# Fitting a helical minibinder to a ribonucleotide reductase activating protein

The surface covered by this binder was made mostly of loops on the anaerobic ribonucleoside-triphosphate reductase-activating protein from Bacillota. It combined hydrophobic side chains with charged residues and exposed backbone.

Target sequence: MASIKIAGVVNDSIVDGEGFRFTIFTQGCYHNCPECQNPQTHDVNGGRDVDTDELFEQICENPLLSGVTFSGGEPFLQPKPLAELAEKVHERGLDITTFTGYTLEQLWQMNNEDVNALLAQTDVLIDGPFVADKKDISLRFRGSSNQRVIDMNETRRTGQIVLVEE

Starting sequence of the 75-residue minibinder: PSKLTLQYLRMMIAVIFDIIFNITEMAKVIKEGTKDAPKKAKRFSKNIRYDIKLLRKASKAFRKAIKDDIKEALQ

The binder's first helix lay across target Asp12, Ile14, Phe20 and Leu64. Its second helix shared much of that surface and also covered the target loop from Asp136 to Arg140. Each mutant was built from, and compared with, the best design up to that point, called the parent. All structures and outcomes here were computed, and none was tested experimentally.

## 1. p.Lys57Met

Where p.Lys57Met was made, the binder's predicted affinity was essentially preserved. Lys57, on the second helix, had rested against target Leu64, whereas methionine only grazed Leu64 and Phe20. Neither the lysine's charge nor its packing seemed to matter much, and the parent was kept.

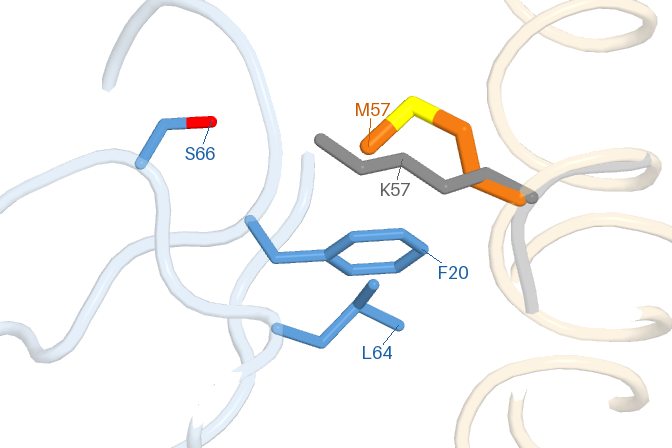
The p.Lys57Met site, with the old side chain in gray, the new one in orange, and target Phe20, Leu64 and Ser66 in blue. Throughout, dashed lines are the polar contacts of just the one model drawn; some don't hold up in repeat predictions, and the text doesn't count them.

## 2. p.Tyr8Lys

All told, the p.Tyr8Lys mutant was predicted to bind more weakly. Tyr8, on the first helix, had packed against target Leu64. Lysine still reached that leucine and added a hydrogen bond to target Asn62, but binder Gln7 lost contact with Asn62, and binder Ala58 with target Phe20. A flexible, charged chain probably covered the leucine less well than a ring did. The mutation was dropped.

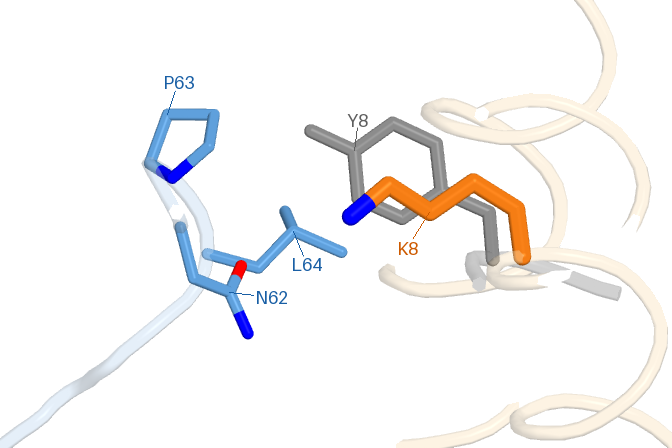
Binder p.Tyr8Lys beside target Asn62, Pro63 and Leu64.

## 3. p.Arg43Leu/p.Lys57Trp

For p.Arg43Leu/p.Lys57Trp, computed affinity was lower than the parent's. On the second helix, Leu43 kept the arginine's contact with target Ser138 but could not replace its salt bridge to Asp136. Trp57 lay against target Phe20 and Leu64, and binder Asp18 and Asp51 gained salt bridges to target Arg140. Losing the Asp136 pairing may have outweighed these gains, although the bulky tryptophan could also have been responsible. Neither mutation was retained.

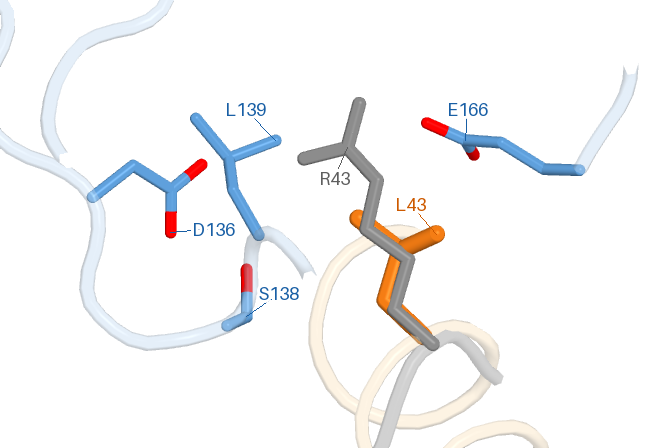
Binder p.Arg43Leu with target Asp136, Ser138, Leu139 and Glu166.

## 4. p.Asn47Lys

With p.Asn47Lys in place, predicted binding rose. Asn47, on the second helix, had formed a hydrogen bond to the backbone of target Ser138 and leaned on Arg140. Lysine bonded to the backbone of Ile137, Ser138 and Leu139 while packing against Ser138 and Arg140. Its long reach and positive tip probably suited the loop's carbonyl oxygens, which carry partial negative charge. Hydrogen bonds also appeared from binder Arg43 to target Ser138 and from binder Tyr50 to target Glu18. This mutant became the parent.

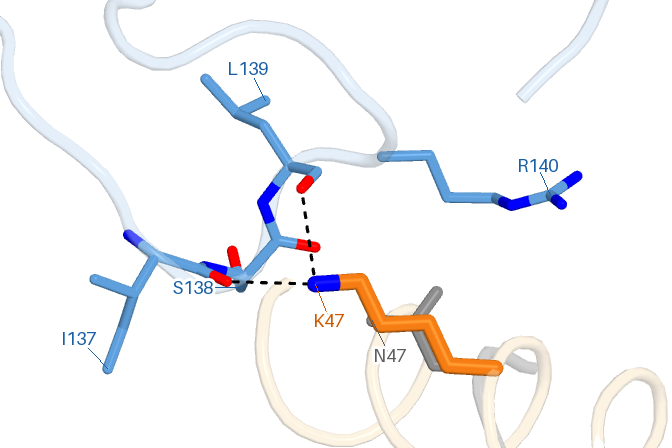
Binder p.Asn47Lys alongside target Ile137, Ser138, Leu139 and Arg140.

## 5. p.Lys39Glu

On the binder, p.Lys39Glu left modelled binding about flat. Neither side chain at this second-helix position made lasting contact with the target, which probably explained why a charge reversal was tolerated. Elsewhere, binder Arg43 no longer sat close to target Arg142, and binder Ala58 lost contact with target Phe20. The parent stayed unchanged.

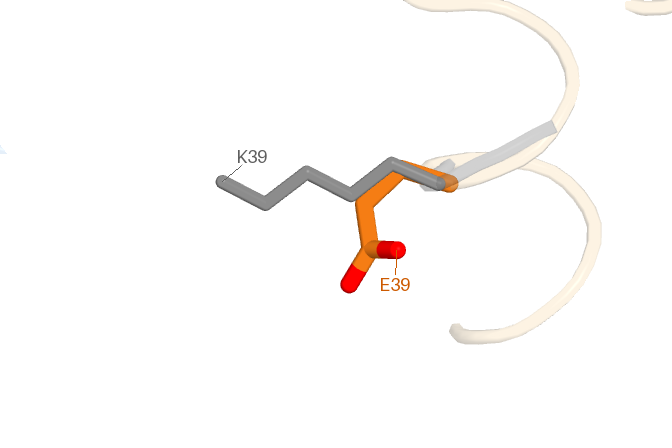
Binder p.Lys39Glu, with no target residue near enough to be drawn.

## 6. p.Asp18Lys

Where p.Asp18Lys was introduced, predicted affinity slipped. Asp18, on the first helix, had touched target Ile14, and lysine reached Val15 as well. However, binder Arg43 lost its hydrogen bond to target Ser138, and binder Leu54 came away from Ile14. The local gain may have been outweighed by these losses along the other helix. The mutation was set aside.

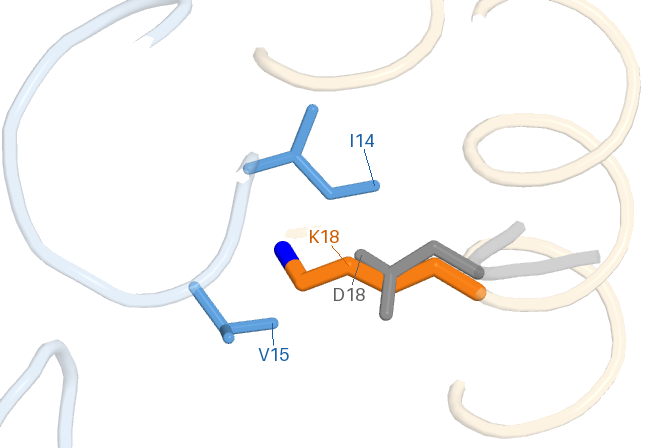
Binder p.Asp18Lys next to target Ile14 and Val15.

## 7. p.Ala58Met

Overall, the p.Ala58Met mutant was predicted to bind far more weakly. Ala58, on the second helix, had sat against target Phe20. Methionine touched both Phe20 and Leu64, but neighbouring contacts disappeared, between binder Leu54 and target Gly19 and between binder Lys57 and Leu64. This suggested a tight space in which a longer side chain disturbed the seating of the helix. Alanine was kept.

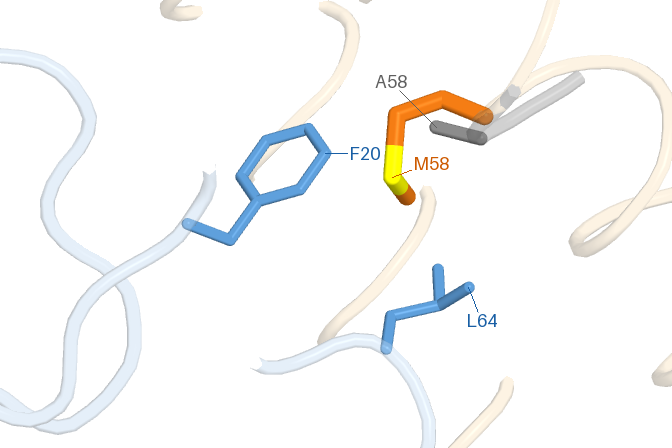
Binder p.Ala58Met with target Phe20 and Leu64.

## 8. p.Lys57Met

For p.Lys57Met, now made in the parent carrying Lys47, computed affinity was again similar. This time methionine rested on target Leu64 just as lysine had. The hydrocarbon portion of either side chain apparently served equally well, and the parent was retained.

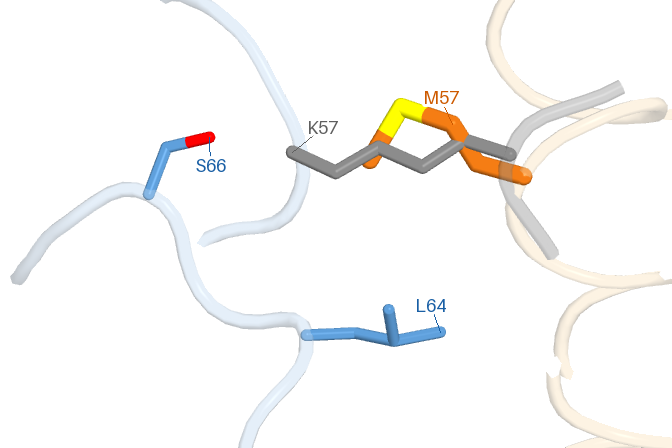
Binder p.Lys57Met near target Leu64 and Ser66.

## 9. p.Ala61Leu

With p.Ala61Leu in place, predicted binding fell steeply. Both alanine and leucine at this second-helix position packed against target Leu64, so the contacts alone did not explain the drop. As at binder position 58, there may have been room for only a small side chain. The mutation was discarded.

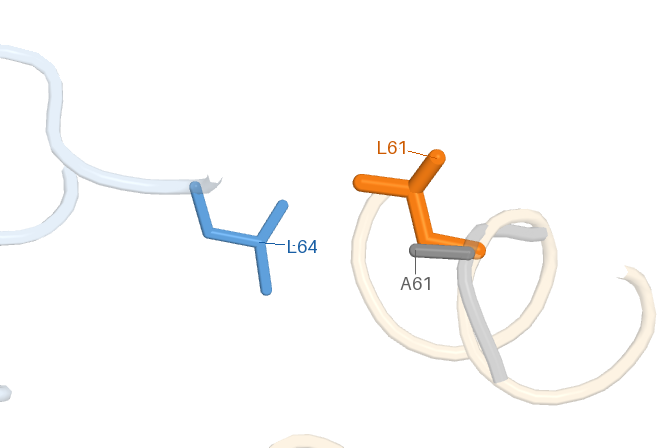
Binder p.Ala61Leu beside target Leu64.

## 10. p.Met11Leu/p.Arg43Met

On the binder, p.Met11Leu/p.Arg43Met brought modelled binding down. Met11, on the first helix, had spanned target Asp12, Phe20, Asn62 and Leu64, whereas the shorter, branched leucine reached only Asp12 and Phe20. Met43 lay against target Ser138 and Leu139, giving up the arginine's salt bridges to Asp136 and Glu166 and its hydrogen bond to Ser138, though also removing a positive charge near Arg142.

Binder Gln7 gained a hydrogen bond to target Asp12, but binder Val15, Lys47 and Lys57 lost, respectively, packing on Phe20, a bond to the Ser138 backbone and packing on Leu64. Either mutation could have caused the decline, and neither was kept.

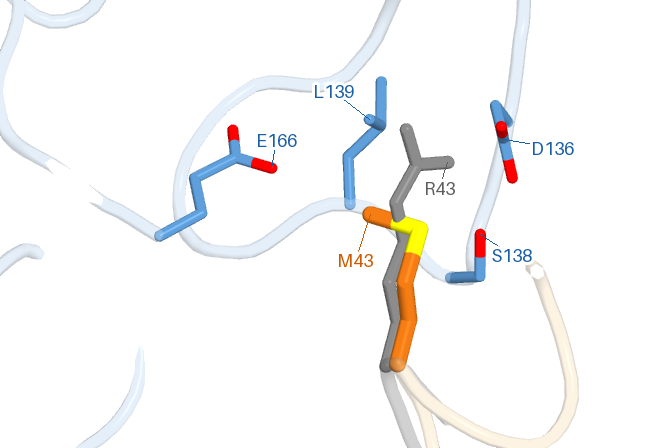
Binder p.Arg43Met with target Asp136, Ser138, Leu139 and Glu166.

## 11. p.Ala14Lys

Where p.Ala14Lys was made, predicted affinity climbed. Binder Ala14, on the first helix, had only brushed target Ile14. Lysine packed against that isoleucine and formed a salt bridge with target Asp12. The benefit probably came from reaching an acidic group that alanine could not engage. This mutant became the parent, carrying both Lys14 and Lys47.

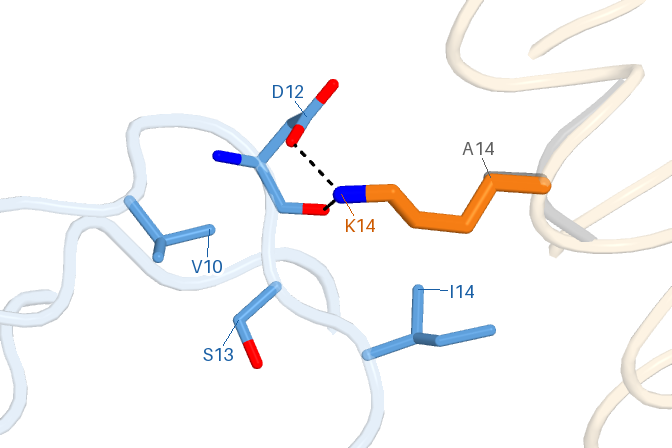
Binder p.Ala14Lys among target Val10, Asp12, Ser13 and Ile14.

## 12. p.Lys40Arg/p.Leu54Ile

All told, the p.Lys40Arg/p.Leu54Ile mutant was expected to bind more weakly. Both positions lay on the second helix. Arg40 kept the contact with target Ser138 and added a salt bridge to Asp136, while Ile54 held on to target Ile14 and Phe20 but lost Gly19. Binder Lys14 also shifted its packing from Ile14 to Asp12. Isoleucine branches closer to the backbone than leucine and may have fitted less well, but its effect could not be separated from the arginine's. Both mutations were dropped.

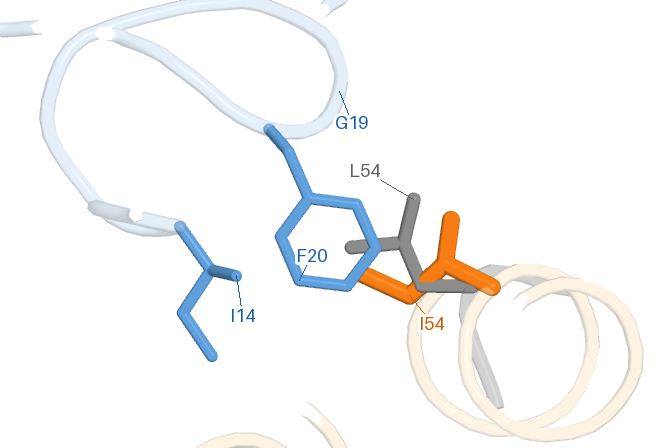
Binder p.Leu54Ile beside target Ile14, Gly19 and Phe20.

## 13. p.Asp18Tyr/p.Tyr50Arg

For p.Asp18Tyr/p.Tyr50Arg, computed affinity was higher than the parent's. Tyr18 extended the aspartate's contact with target Ile14 to include Val15. On the second helix, Tyr50 had hydrogen-bonded to target Glu18 and the backbone of Gly19. Arginine abandoned those partners and lay against target Arg140, despite their like charges. Binder Lys14 moved its packing from Ile14 to Asp12.

An uncharged ring may have suited hydrophobic Ile14 and Val15 better than either aspartate or the lysine tried earlier. The contacts of Arg50 offered no obvious advantage, but neither mutation was made alone, so neither could be given the credit. Both were carried forward in the new parent.

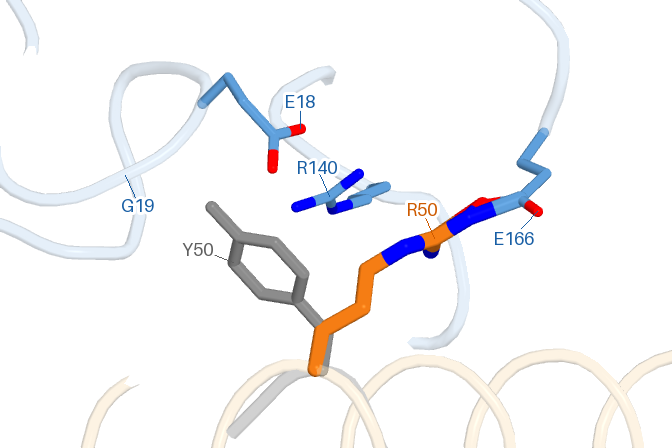
Binder p.Tyr50Arg with target Glu18, Gly19, Arg140 and Glu166.

## 14. p.Tyr8Phe

With p.Tyr8Phe in place, predicted binding stayed roughly level. Phenylalanine covered target Pro63 and Leu64, as tyrosine did in this parent. Together with the earlier lysine result, this suggested that the ring mattered and its hydroxyl was dispensable. The parent kept Tyr8.

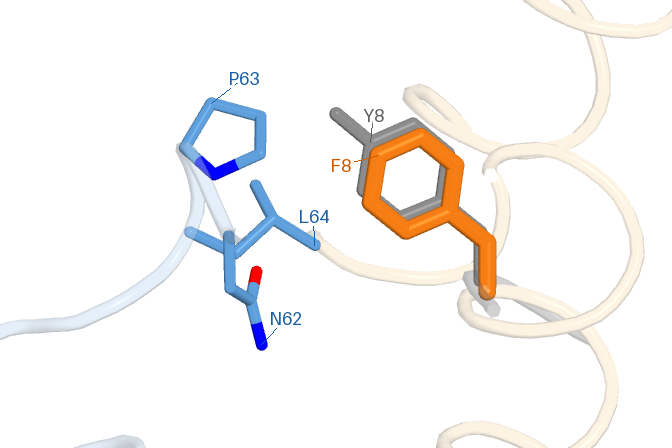
Binder p.Tyr8Phe near target Asn62, Pro63 and Leu64.

## 15. p.Gln7His

On the binder, p.Gln7His sent modelled binding down. Gln7, on the first helix, had only skimmed target Asn11, Asp12 and Asn62. Histidine packed against Asp12 and Asn62 and hydrogen-bonded to the latter, but binder Leu4 lost contact with target Pro63, and binder Met11 with Asn62. The ring may have made its contacts at its neighbours' expense. It was not retained.

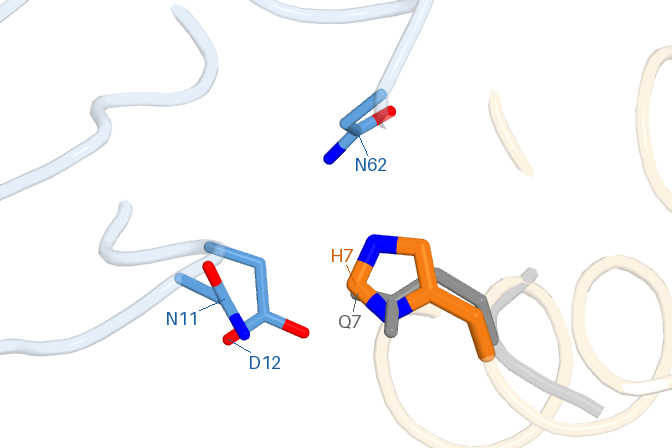
Binder p.Gln7His with target Asn11, Asp12 and Asn62.

## 16. p.Phe21Val

Where p.Phe21Val was made, predicted affinity was largely preserved. Binder Phe21 had made only glancing contact with target Ile137, and valine had no persistent partner on the target. This ring apparently contributed little to the interface. The parent remained as it was.

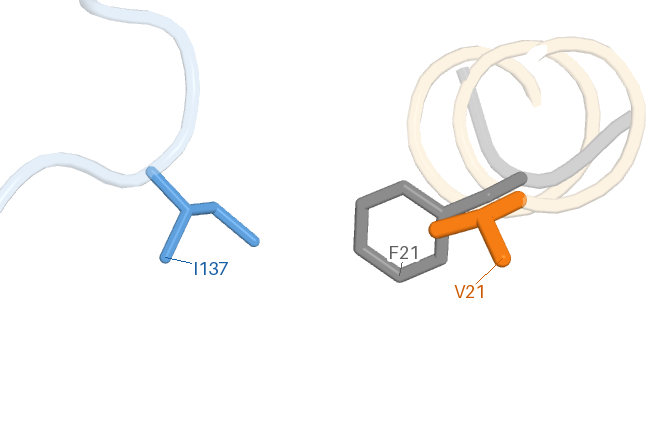
Binder p.Phe21Val and target Ile137.

## 17. p.Tyr8Gly

Overall, the p.Tyr8Gly mutant was predicted to bind more weakly. Glycine gave up the tyrosine's packing against target Pro63 and Leu64. Binder Lys57 also came away from Leu64, although binder Gln7 settled against target Asn62. The result again pointed to the value of a ring here, and glycine's flexibility may also have destabilised the helix. Tyrosine was kept.

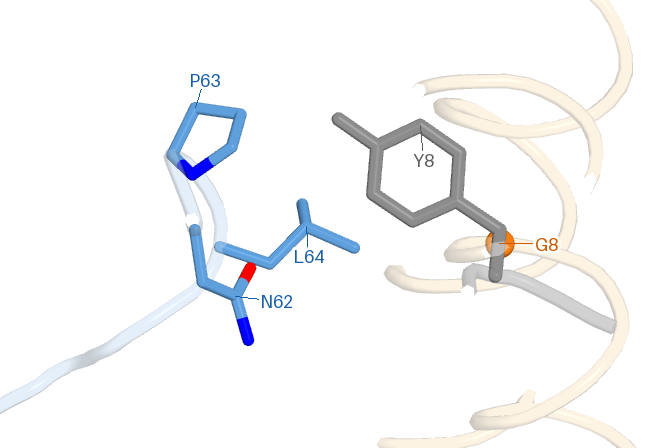
Binder p.Tyr8Gly with target Asn62, Pro63 and Leu64.

## The resulting design

The best design was mutant 13, which carried p.Ala14Lys/p.Asp18Tyr/p.Asn47Lys/p.Tyr50Arg relative to the start. It fared far better than the starting design in the predictions, and its interface was modelled with confidence.

Final sequence: PSKLTLQYLRMMIKVIFYIIFNITEMAKVIKEGTKDAPKKAKRFSKKIRRDIKLLRKASKAFRKAIKDDIKEALQ

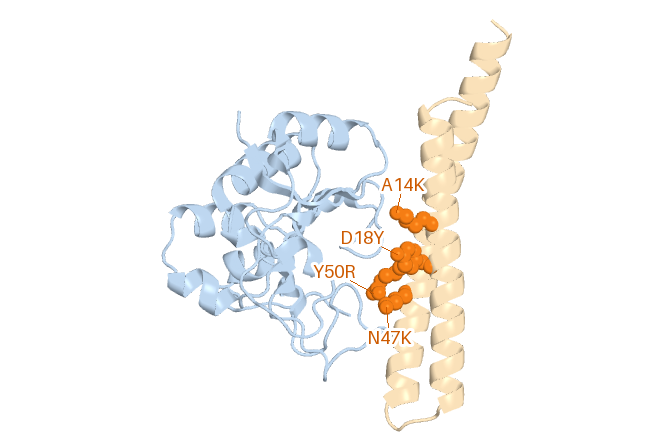
The whole final complex, with the target in pale blue, the binder in pale orange and the side chains that differ from the start as orange spheres.

## What this target wants from a binder

Over target Ile14, Phe20, Pro63 and Leu64, the predictions favored closely fitted hydrophobic packing. On the binder, this meant an aromatic ring at position 8, either tyrosine or phenylalanine, and small alanines at 58 and 61. Met11, Val15 and Leu54 completed that surface, although their individual contributions were never isolated.

Around this patch, the predictions favored long, positive side chains with specific partners: Lys14 for target Asp12, and Lys47 for the target backbone from Ile137 to Leu139. Binder Arg43, paired with target Asp136, also seemed worth keeping, though it was replaced only in double mutants. Tyr18 and Arg50 were supported as a pair, while positions 21, 39 and 57 tolerated valine, glutamate and methionine, respectively.

The changes to avoid, by these predictions, were removing the ring at binder position 8, placing histidine at 7 or lysine at 18, and above all adding bulk at 58 or 61. An extra local contact was often not enough when contacts elsewhere along the helices were lost.